# Substitutions in a minibinder against the glucitol operon activator protein

The target is the glucitol operon activator protein from Bacillaceae.

Target sequence: MWSTFFIVFASIWGLQFLLTHLQVKHYQSKIKEVSHRNSGYLGTGYYKKKLGNGAVMLIVCNEDSEIVEAKVMKGLTVFSRFKNSKRLLGMTLEDSKSSEFLSKKETNALTNAISMIENEMKKKREENEAWIS

Starting binder sequence: QPHKRRVTVVVADGADPDAAPDAPGGPVRIVVEEDEDDDETNVSFVLELNNNPEAVELFFRLFMEAPFNQ

Backbone model:
Amino acid sequence: MWSTFFIVFASIWGLQFLLTHLQVKHYQSKIKEVSHRNSGYLGTGYYKKKLGNGAVMLIVCNEDSEIVEAKVMKGLTVFSRFKNSKRLLGMTLEDSKSSEFLSKKETNALTNAISMIENEMKKKREENEAWIS
Amino acid sequence: QPHKRRVTVVVADGADPDAAPDAPGGPVRIVVEEDEDDDETNVSFVLELNNNPEAVELFFRLFMEAPFNQ
């Protein structure tokens, strides 16, 4: 009786560690897809409601503010995985903000990522202008 | 009701003060913005890409620690 309880409990905790490890390996494989780029910006936006549902957007843009990679994660569990969002490819950061094909959670996450990218691009342009002047 | 907003800048040059400062790849700048109120949590990361896989790994390590381990 108690032995069965410990075996079940240990199995549940072992499964949790395995699922977490597999999710980390999934993220690492997505890291490799972007790590070879020599220019542009990588931004992620994370949005979560207090009670559960959320989304993550992973955006890579070039120096012309065009999206060259876009990935979405629906939900924020150890089972969640990034999927390609092909409809965002080729859009500018500005145009992507008004996309109607994204859910509200995905739009919030996208806006978070894009705001960070835009701020960093602005800082880079200001540094370059000050250096040239 | 006021909400808390937090901006953190992580600057890593591929070496802490104990590591050699001449490491290739130059400084790594990762900007993290966190905005948490009663109903919603928003976290944002950005990294400029310059063909530095170690910087991208650091970025994702910070990302994994922020959203899923809280």

All structures and effects described here come from computation, and none has been measured experimentally.

## Threonine 41 to aspartate, leucine 49 to tyrosine, proline 67 to arginine

Introducing Asp41, Tyr49 and Arg67 brings a large predicted loss against the starting binder, which remains the reference, the best design so far. Originally, binder Thr41 pairs with the backbone of target Lys48, Leu49 lies against target Arg37, Gly40, Tyr41 and Leu42, and Pro67 touches target Tyr46. The variant cannot be placed reliably, and no single substitution can be blamed.

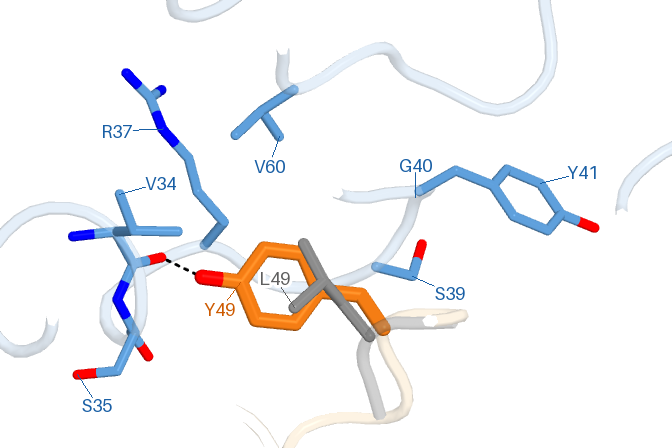
Leucine 49 to tyrosine, with the old side chain gray, the new one orange and target residues, including Arg37 and Tyr41, blue. Only one of the repeated predictions is pictured each time, with dashes for its possible hydrogen bonds; the text counts only contacts that most of the models share.

## Asparagine 42 to histidine

Histidine at binder position 42 leaves the prediction essentially unchanged and is not kept. Like asparagine, it rests against target Tyr47 and Asn112 and hydrogen bonds to the latter, suggesting that either polar group suits this strand position.

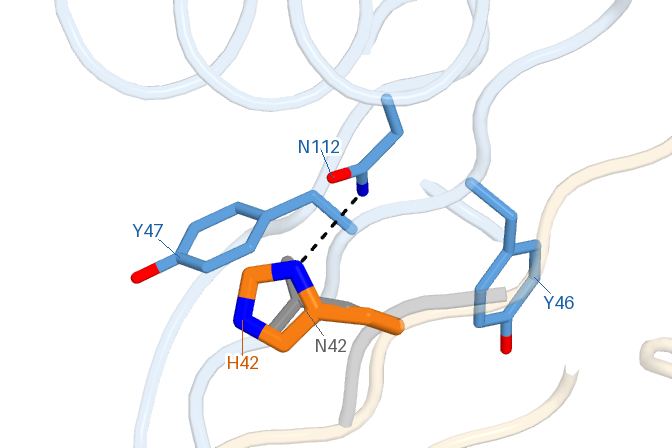
Asparagine 42 to histidine, beside target Tyr46, Tyr47 and Asn112.

## Asparagine 51 to glutamine

Glutamine at binder position 51 is disfavored by the calculation and discarded. This loop residue keeps its backbone hydrogen bond to target Arg37 and its contact with target Asn38, and now also leans on Arg37. The contacts do not explain the loss.

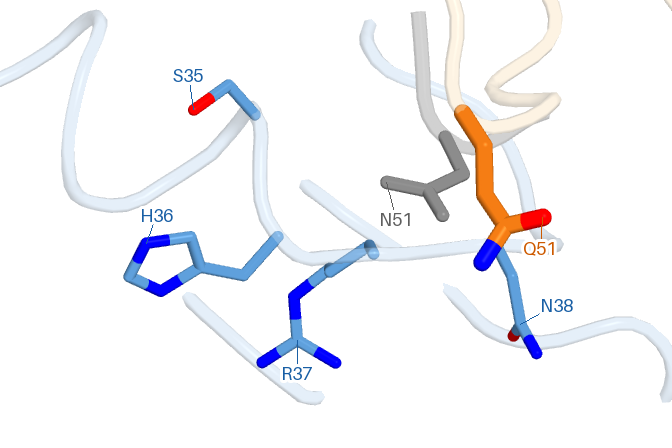
Asparagine 51 to glutamine, near target Arg37 and Asn38.

## Leucine 49 to serine, phenylalanine 59 to serine, phenylalanine 60 to methionine

The design with Ser49, Ser59 and Met60 is strongly disfavored, so the reference stands. There, binder Leu49 and Phe59 both cover target Leu42, while Phe60 meets target Ile31 and Leu58. Small, polar serines plausibly remove needed hydrophobic surface, but no dependable model of the new complex emerges to confirm this.

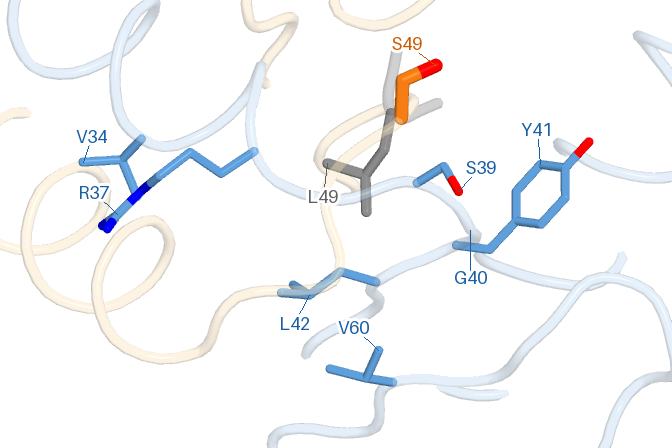
Leucine 49 to serine, among target Arg37, Tyr41, Leu42 and Val60.

## Leucine 47 to valine

Valine at binder position 47 is neutral in the calculation and is not adopted. It preserves the strand's backbone bond to target Leu42 and adds packing there, while binder Phe59 loses contact with that residue. These and other shifts may offset one another.

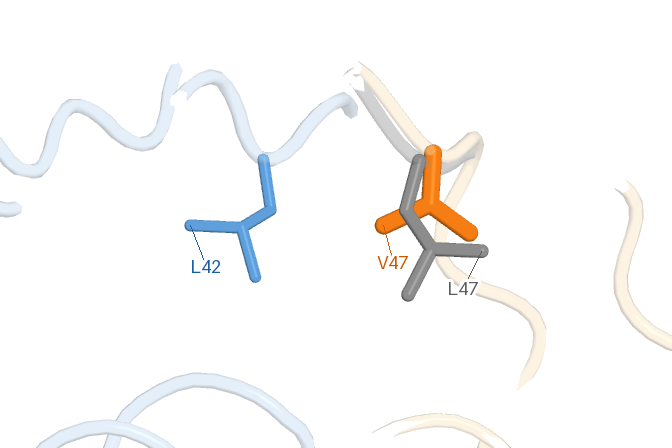
Leucine 47 to valine, next to target Leu42.

## Phenylalanine 45 to methionine, phenylalanine 59 to tyrosine, proline 67 to methionine

Together, Met45, Tyr59 and Met67 give a predicted gain, and this design becomes the reference. In the binder helix, Tyr59 keeps the ring contacts with target Leu42 and Thr44 and adds hydrogen bonds to the side chain and backbone of Thr44. Binder Met67 reaches target Tyr27 as well as Tyr46, while Met45 retains the strand's backbone bond to target Thr44.

A hydroxyl with polar partners and a longer hydrophobic side chain among aromatic rings are both plausible sources of the gain, but their contributions cannot be separated.

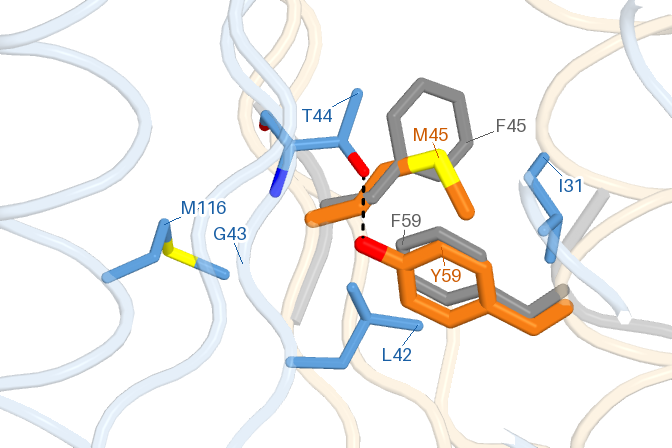
Phenylalanine 59 to tyrosine and phenylalanine 45 to methionine, around target Leu42, Gly43 and Thr44.

## Aspartate 38 to glycine, leucine 49 to phenylalanine

With Gly38 and Phe49 in the binder loops, the prediction hardly moves, and neither is retained. Phe49 keeps the packing partners of leucine and extends to target Ser39 and Val60, so an aromatic ring appears to fit. Binder position 38 loses its backbone hydrogen bond to target Lys49, and binder Glu40 its salt bridge to that lysine, possibly cancelling any benefit.

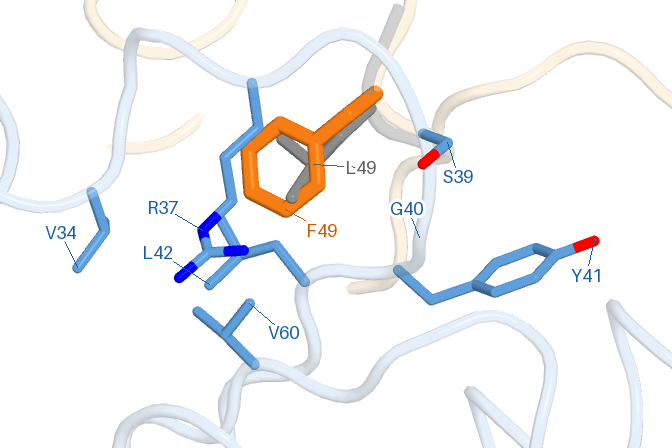
Leucine 49 to phenylalanine, among target Arg37, Ser39, Leu42 and Val60.

## Arginine 29 to aspartate, leucine 47 to proline, asparagine 51 to arginine

Combining Asp29, Pro47 and Arg51 produces a large predicted loss, and the design is dropped. Its position on the target is uncertain, so any explanation rests on the reference. Proline lacks the amide hydrogen used in strand pairing and could disrupt the bond to target Leu42. Aspartate would put a like charge near target Glu120, the salt bridge partner of binder Arg29. Whether Arg51 could keep the backbone bond to target Arg37 is unknown.

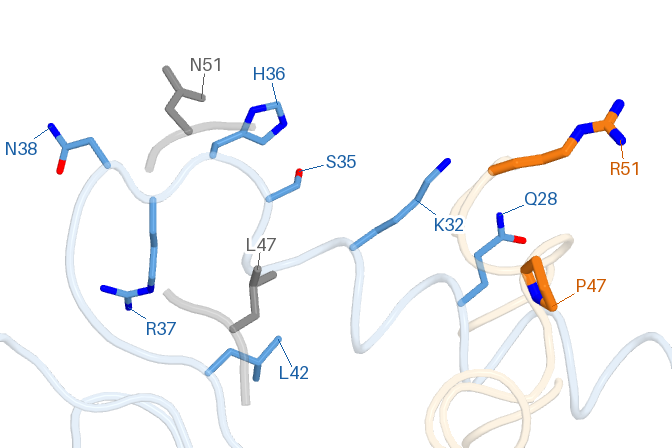
Asparagine 51 to arginine and leucine 47 to proline, laid onto the earlier design's pose near target Arg37, Asn38 and Leu42.

## Aspartate 22 to proline, arginine 29 to asparagine

Pro22 and Asn29 yield no appreciable predicted change and are not carried forward. Binder loop position 22 has no stable contact in either form. Asn29 gives up the salt bridge to target Glu120 and only grazes target Met116. The bridge thus seems dispensable, perhaps because arginine also sits near the positive charge of target Lys123.

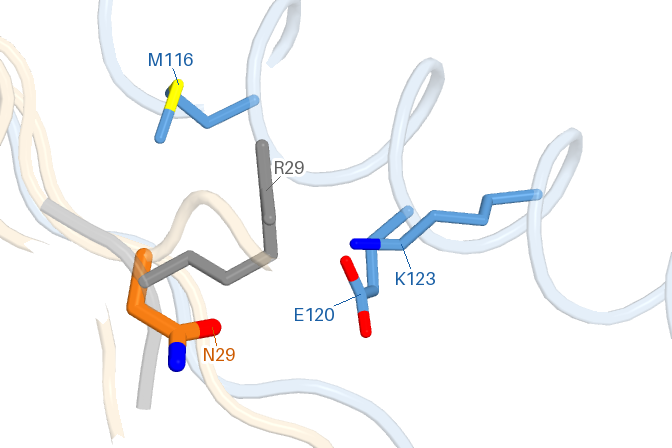
Arginine 29 to asparagine, near target Met116, Glu120 and Lys123.

## Asparagine 42 to glutamine, proline 53 to leucine

The calculation is indifferent to Gln42 with Leu53, leaving the reference in place. Binder Gln42 still hydrogen bonds to target Asn112, though its packing shifts to target Tyr47. In the helix, Leu53 settles against target Ser35, which proline only brushes, without evident net benefit.

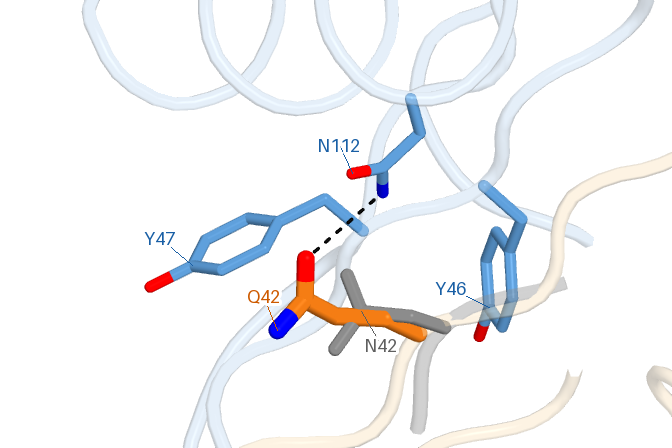
Asparagine 42 to glutamine, beside target Tyr47 and Asn112.

## Valine 43 to isoleucine

Isoleucine at binder position 43 is favored by the calculation and enters the reference. Like valine, it pairs with the backbone of target Tyr46 and lies against that residue, which binder Thr41 now also touches. As the only substitution, it can take the credit. Isoleucine keeps the β-branching that suits a strand, and its extra carbon probably covers the tyrosine more fully.

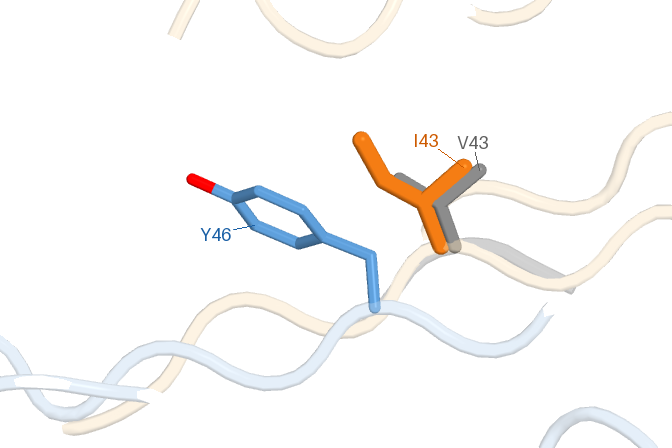
Valine 43 to isoleucine, against target Tyr46.

## Asparagine 42 to arginine

Arginine at binder position 42 gives neither a predicted gain nor a loss, and asparagine stays. The hydrogen bond to target Asn112 disappears, but the longer side chain lies along both Asn112 and target Tyr47. Either the bond matters little or the added packing compensates.

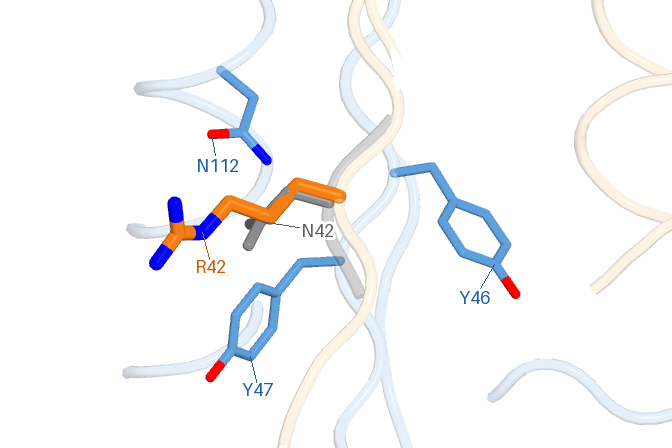
Asparagine 42 to arginine, beside target Tyr47 and Asn112.

## Valine 56 to alanine

Alanine at binder position 56 is computed to be about level with the reference and is not kept. The smaller helix residue nearly loses touch with target Ile31 and Ser35, while binder Leu49 gains contact with target Ser35 and Ser39. The neighboring loop may make up for the missing bulk.

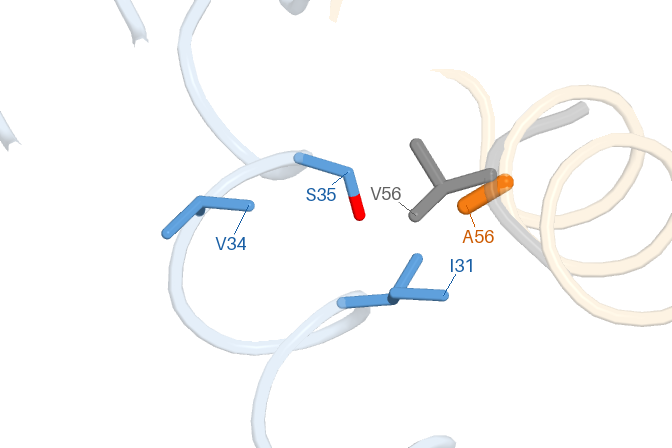
Valine 56 to alanine, near target Ile31, Val34 and Ser35.

## Phenylalanine 68 to leucine

Leucine at binder position 68 makes little difference to the prediction, so phenylalanine remains. The ring touches target Val24, whereas leucine finds no consistent partner. This contact near the end of the binder helix therefore appears to contribute little.

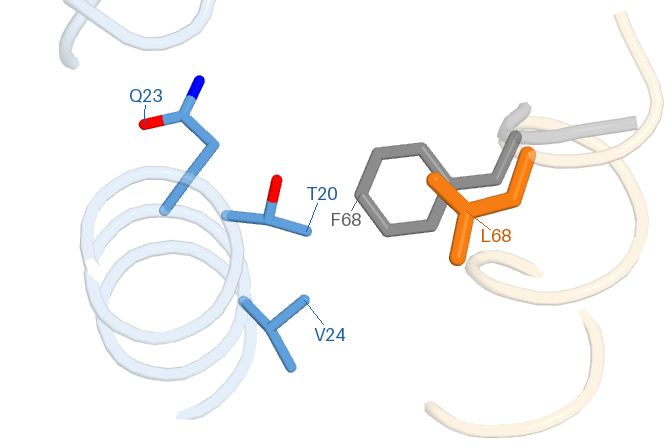
Phenylalanine 68 to leucine, near target Thr20, Gln23 and Val24.

## Aspartate 39 to tyrosine, asparagine 42 to valine

The pairing of Tyr39 with Val42 is strongly disfavored by the calculation and set aside. In the reference, binder Asp39 bonds to target Lys50 through the backbone, and Asn42 hydrogen bonds to target Asn112. The variant has no trustworthy placement. Since Arg42 gives up the Asn112 bond without penalty, losing that bond is unlikely to be the whole cause.

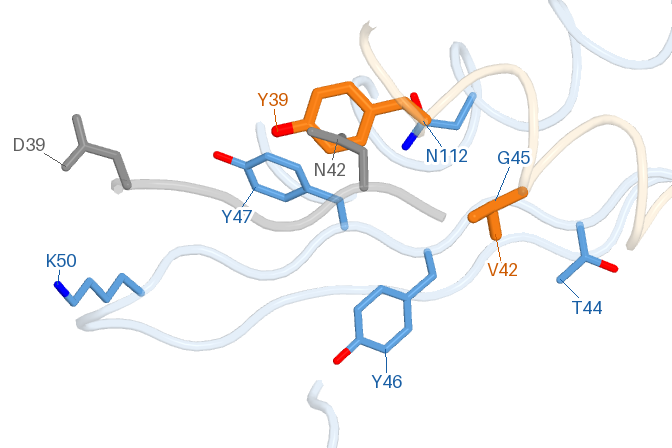
Asparagine 42 to valine and aspartate 39 to tyrosine, laid onto the earlier design's pose near target Tyr47, Lys50 and Asn112.

## Asparagine 50 to aspartate, phenylalanine 63 to aspartate

Aspartates at binder positions 50 and 63 cause a large predicted loss and are rejected. Loop position 50 only skims target Arg37 and Asn38 in either form. Helix residue Phe63, however, rests on target Thr44 and Val56, and Asp63 scarcely reaches the target. Exchanging a ring for a short, charged group on this largely nonpolar surface is the likelier cause, although it is not tested alone.

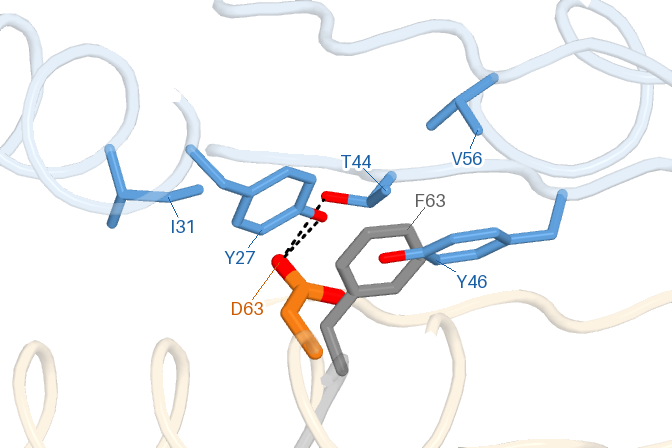
Phenylalanine 63 to aspartate, among target Tyr27, Ile31, Thr44 and Val56.

## Glutamate 33 to valine, phenylalanine 60 to histidine

Val33 and His60 deliver a predicted gain, and both join the reference. Their partners are unchanged: binder position 33 meets target Met116, and position 60 meets target Tyr27, Gln28 and Ile31. Binder Leu49 also regains a backbone bond to target Ser39.

Valine may suit a strand facing methionine better than a charged residue does, and histidine may offer a ring more compatible with the polar glutamine. The contacts do not show which matters more.

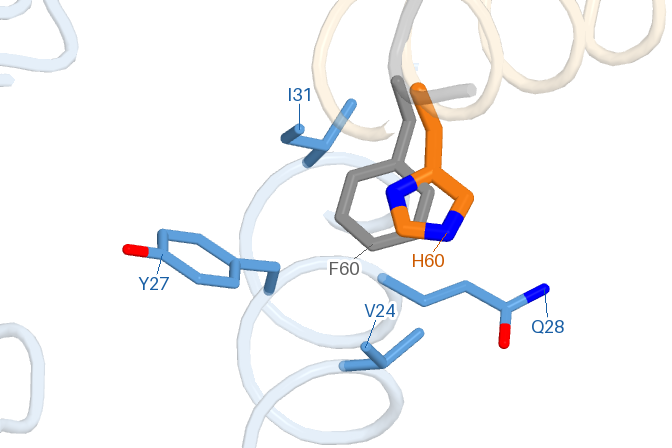
Phenylalanine 60 to histidine, beside target Tyr27, Gln28 and Ile31.

## Threonine 41 to valine, proline 53 to glutamate

The design carrying Val41 and Glu53 roughly matches the reference in the calculation and does not replace it. Binder Val41 keeps the backbone bond to target Lys48 and the contact with Tyr46, and adds target Lys50. Glu53 trades a faint contact with target Ser35 for a salt bridge to target Lys32. Such bridges may add little where water competes for the charges.

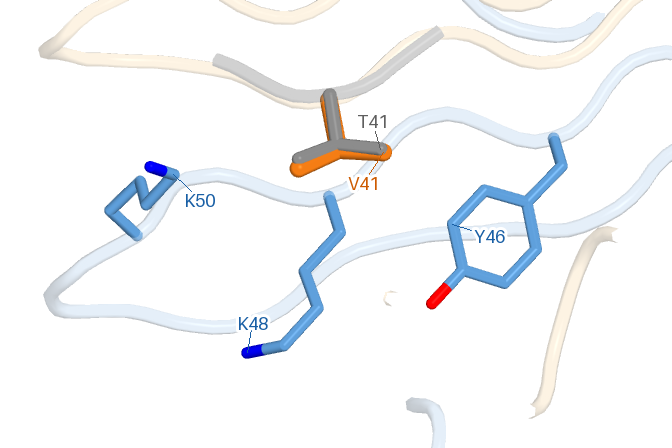
Threonine 41 to valine, near target Tyr46, Lys48 and Lys50.

## The resulting binder and the target's preferences

The best design overall carries glutamate 33 to valine, valine 43 to isoleucine, phenylalanine 45 to methionine, phenylalanine 59 to tyrosine, phenylalanine 60 to histidine and proline 67 to methionine. It shows a large predicted gain over the start, and its interface is modelled with confidence.

Final binder sequence: QPHKRRVTVVVADGADPDAAPDAPGGPVRIVVVEDEDDDETNISMVLELNNNPEAVELYHRLFMEAMFNQ

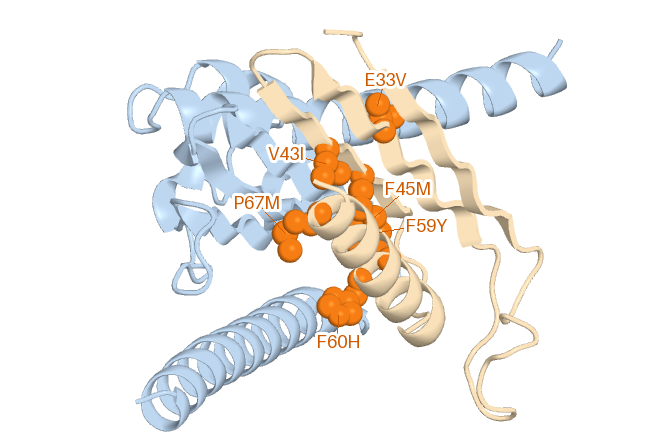
The whole final complex, with the target pale blue, the binder pale orange and side chains that differ from the start as orange spheres.

The predictions favor a binder whose strand pairs through positions 41, 43, 45 and 47 with the backbone of target Lys48, Tyr46, Thr44 and Leu42. Isoleucine is preferred to valine at binder position 43, the only gain traced to a single substitution. Nonpolar binder residues at 31, 33 and 46 cover target Met116, and leucine or phenylalanine at 49 fits against the target loop.

On the binder helix, the favored designs combine tyrosine at 59, hydrogen bonded to target Thr44, with histidine at 60, phenylalanine at 63 and methionine at 67 around target Tyr27. Binder position 42 accepts several polar side chains, and positions 56 and 68 tolerate smaller ones.

The calculation disfavors designs with proline in the pairing strand, serines at 49 and 59, or aspartate at 63, although each warning comes from combined substitutions. Glutamine at 51 is disfavored on its own. Designs that gain or lose peripheral salt bridges often fare about the same, so the predictions point toward preserving backbone pairing and close packing first.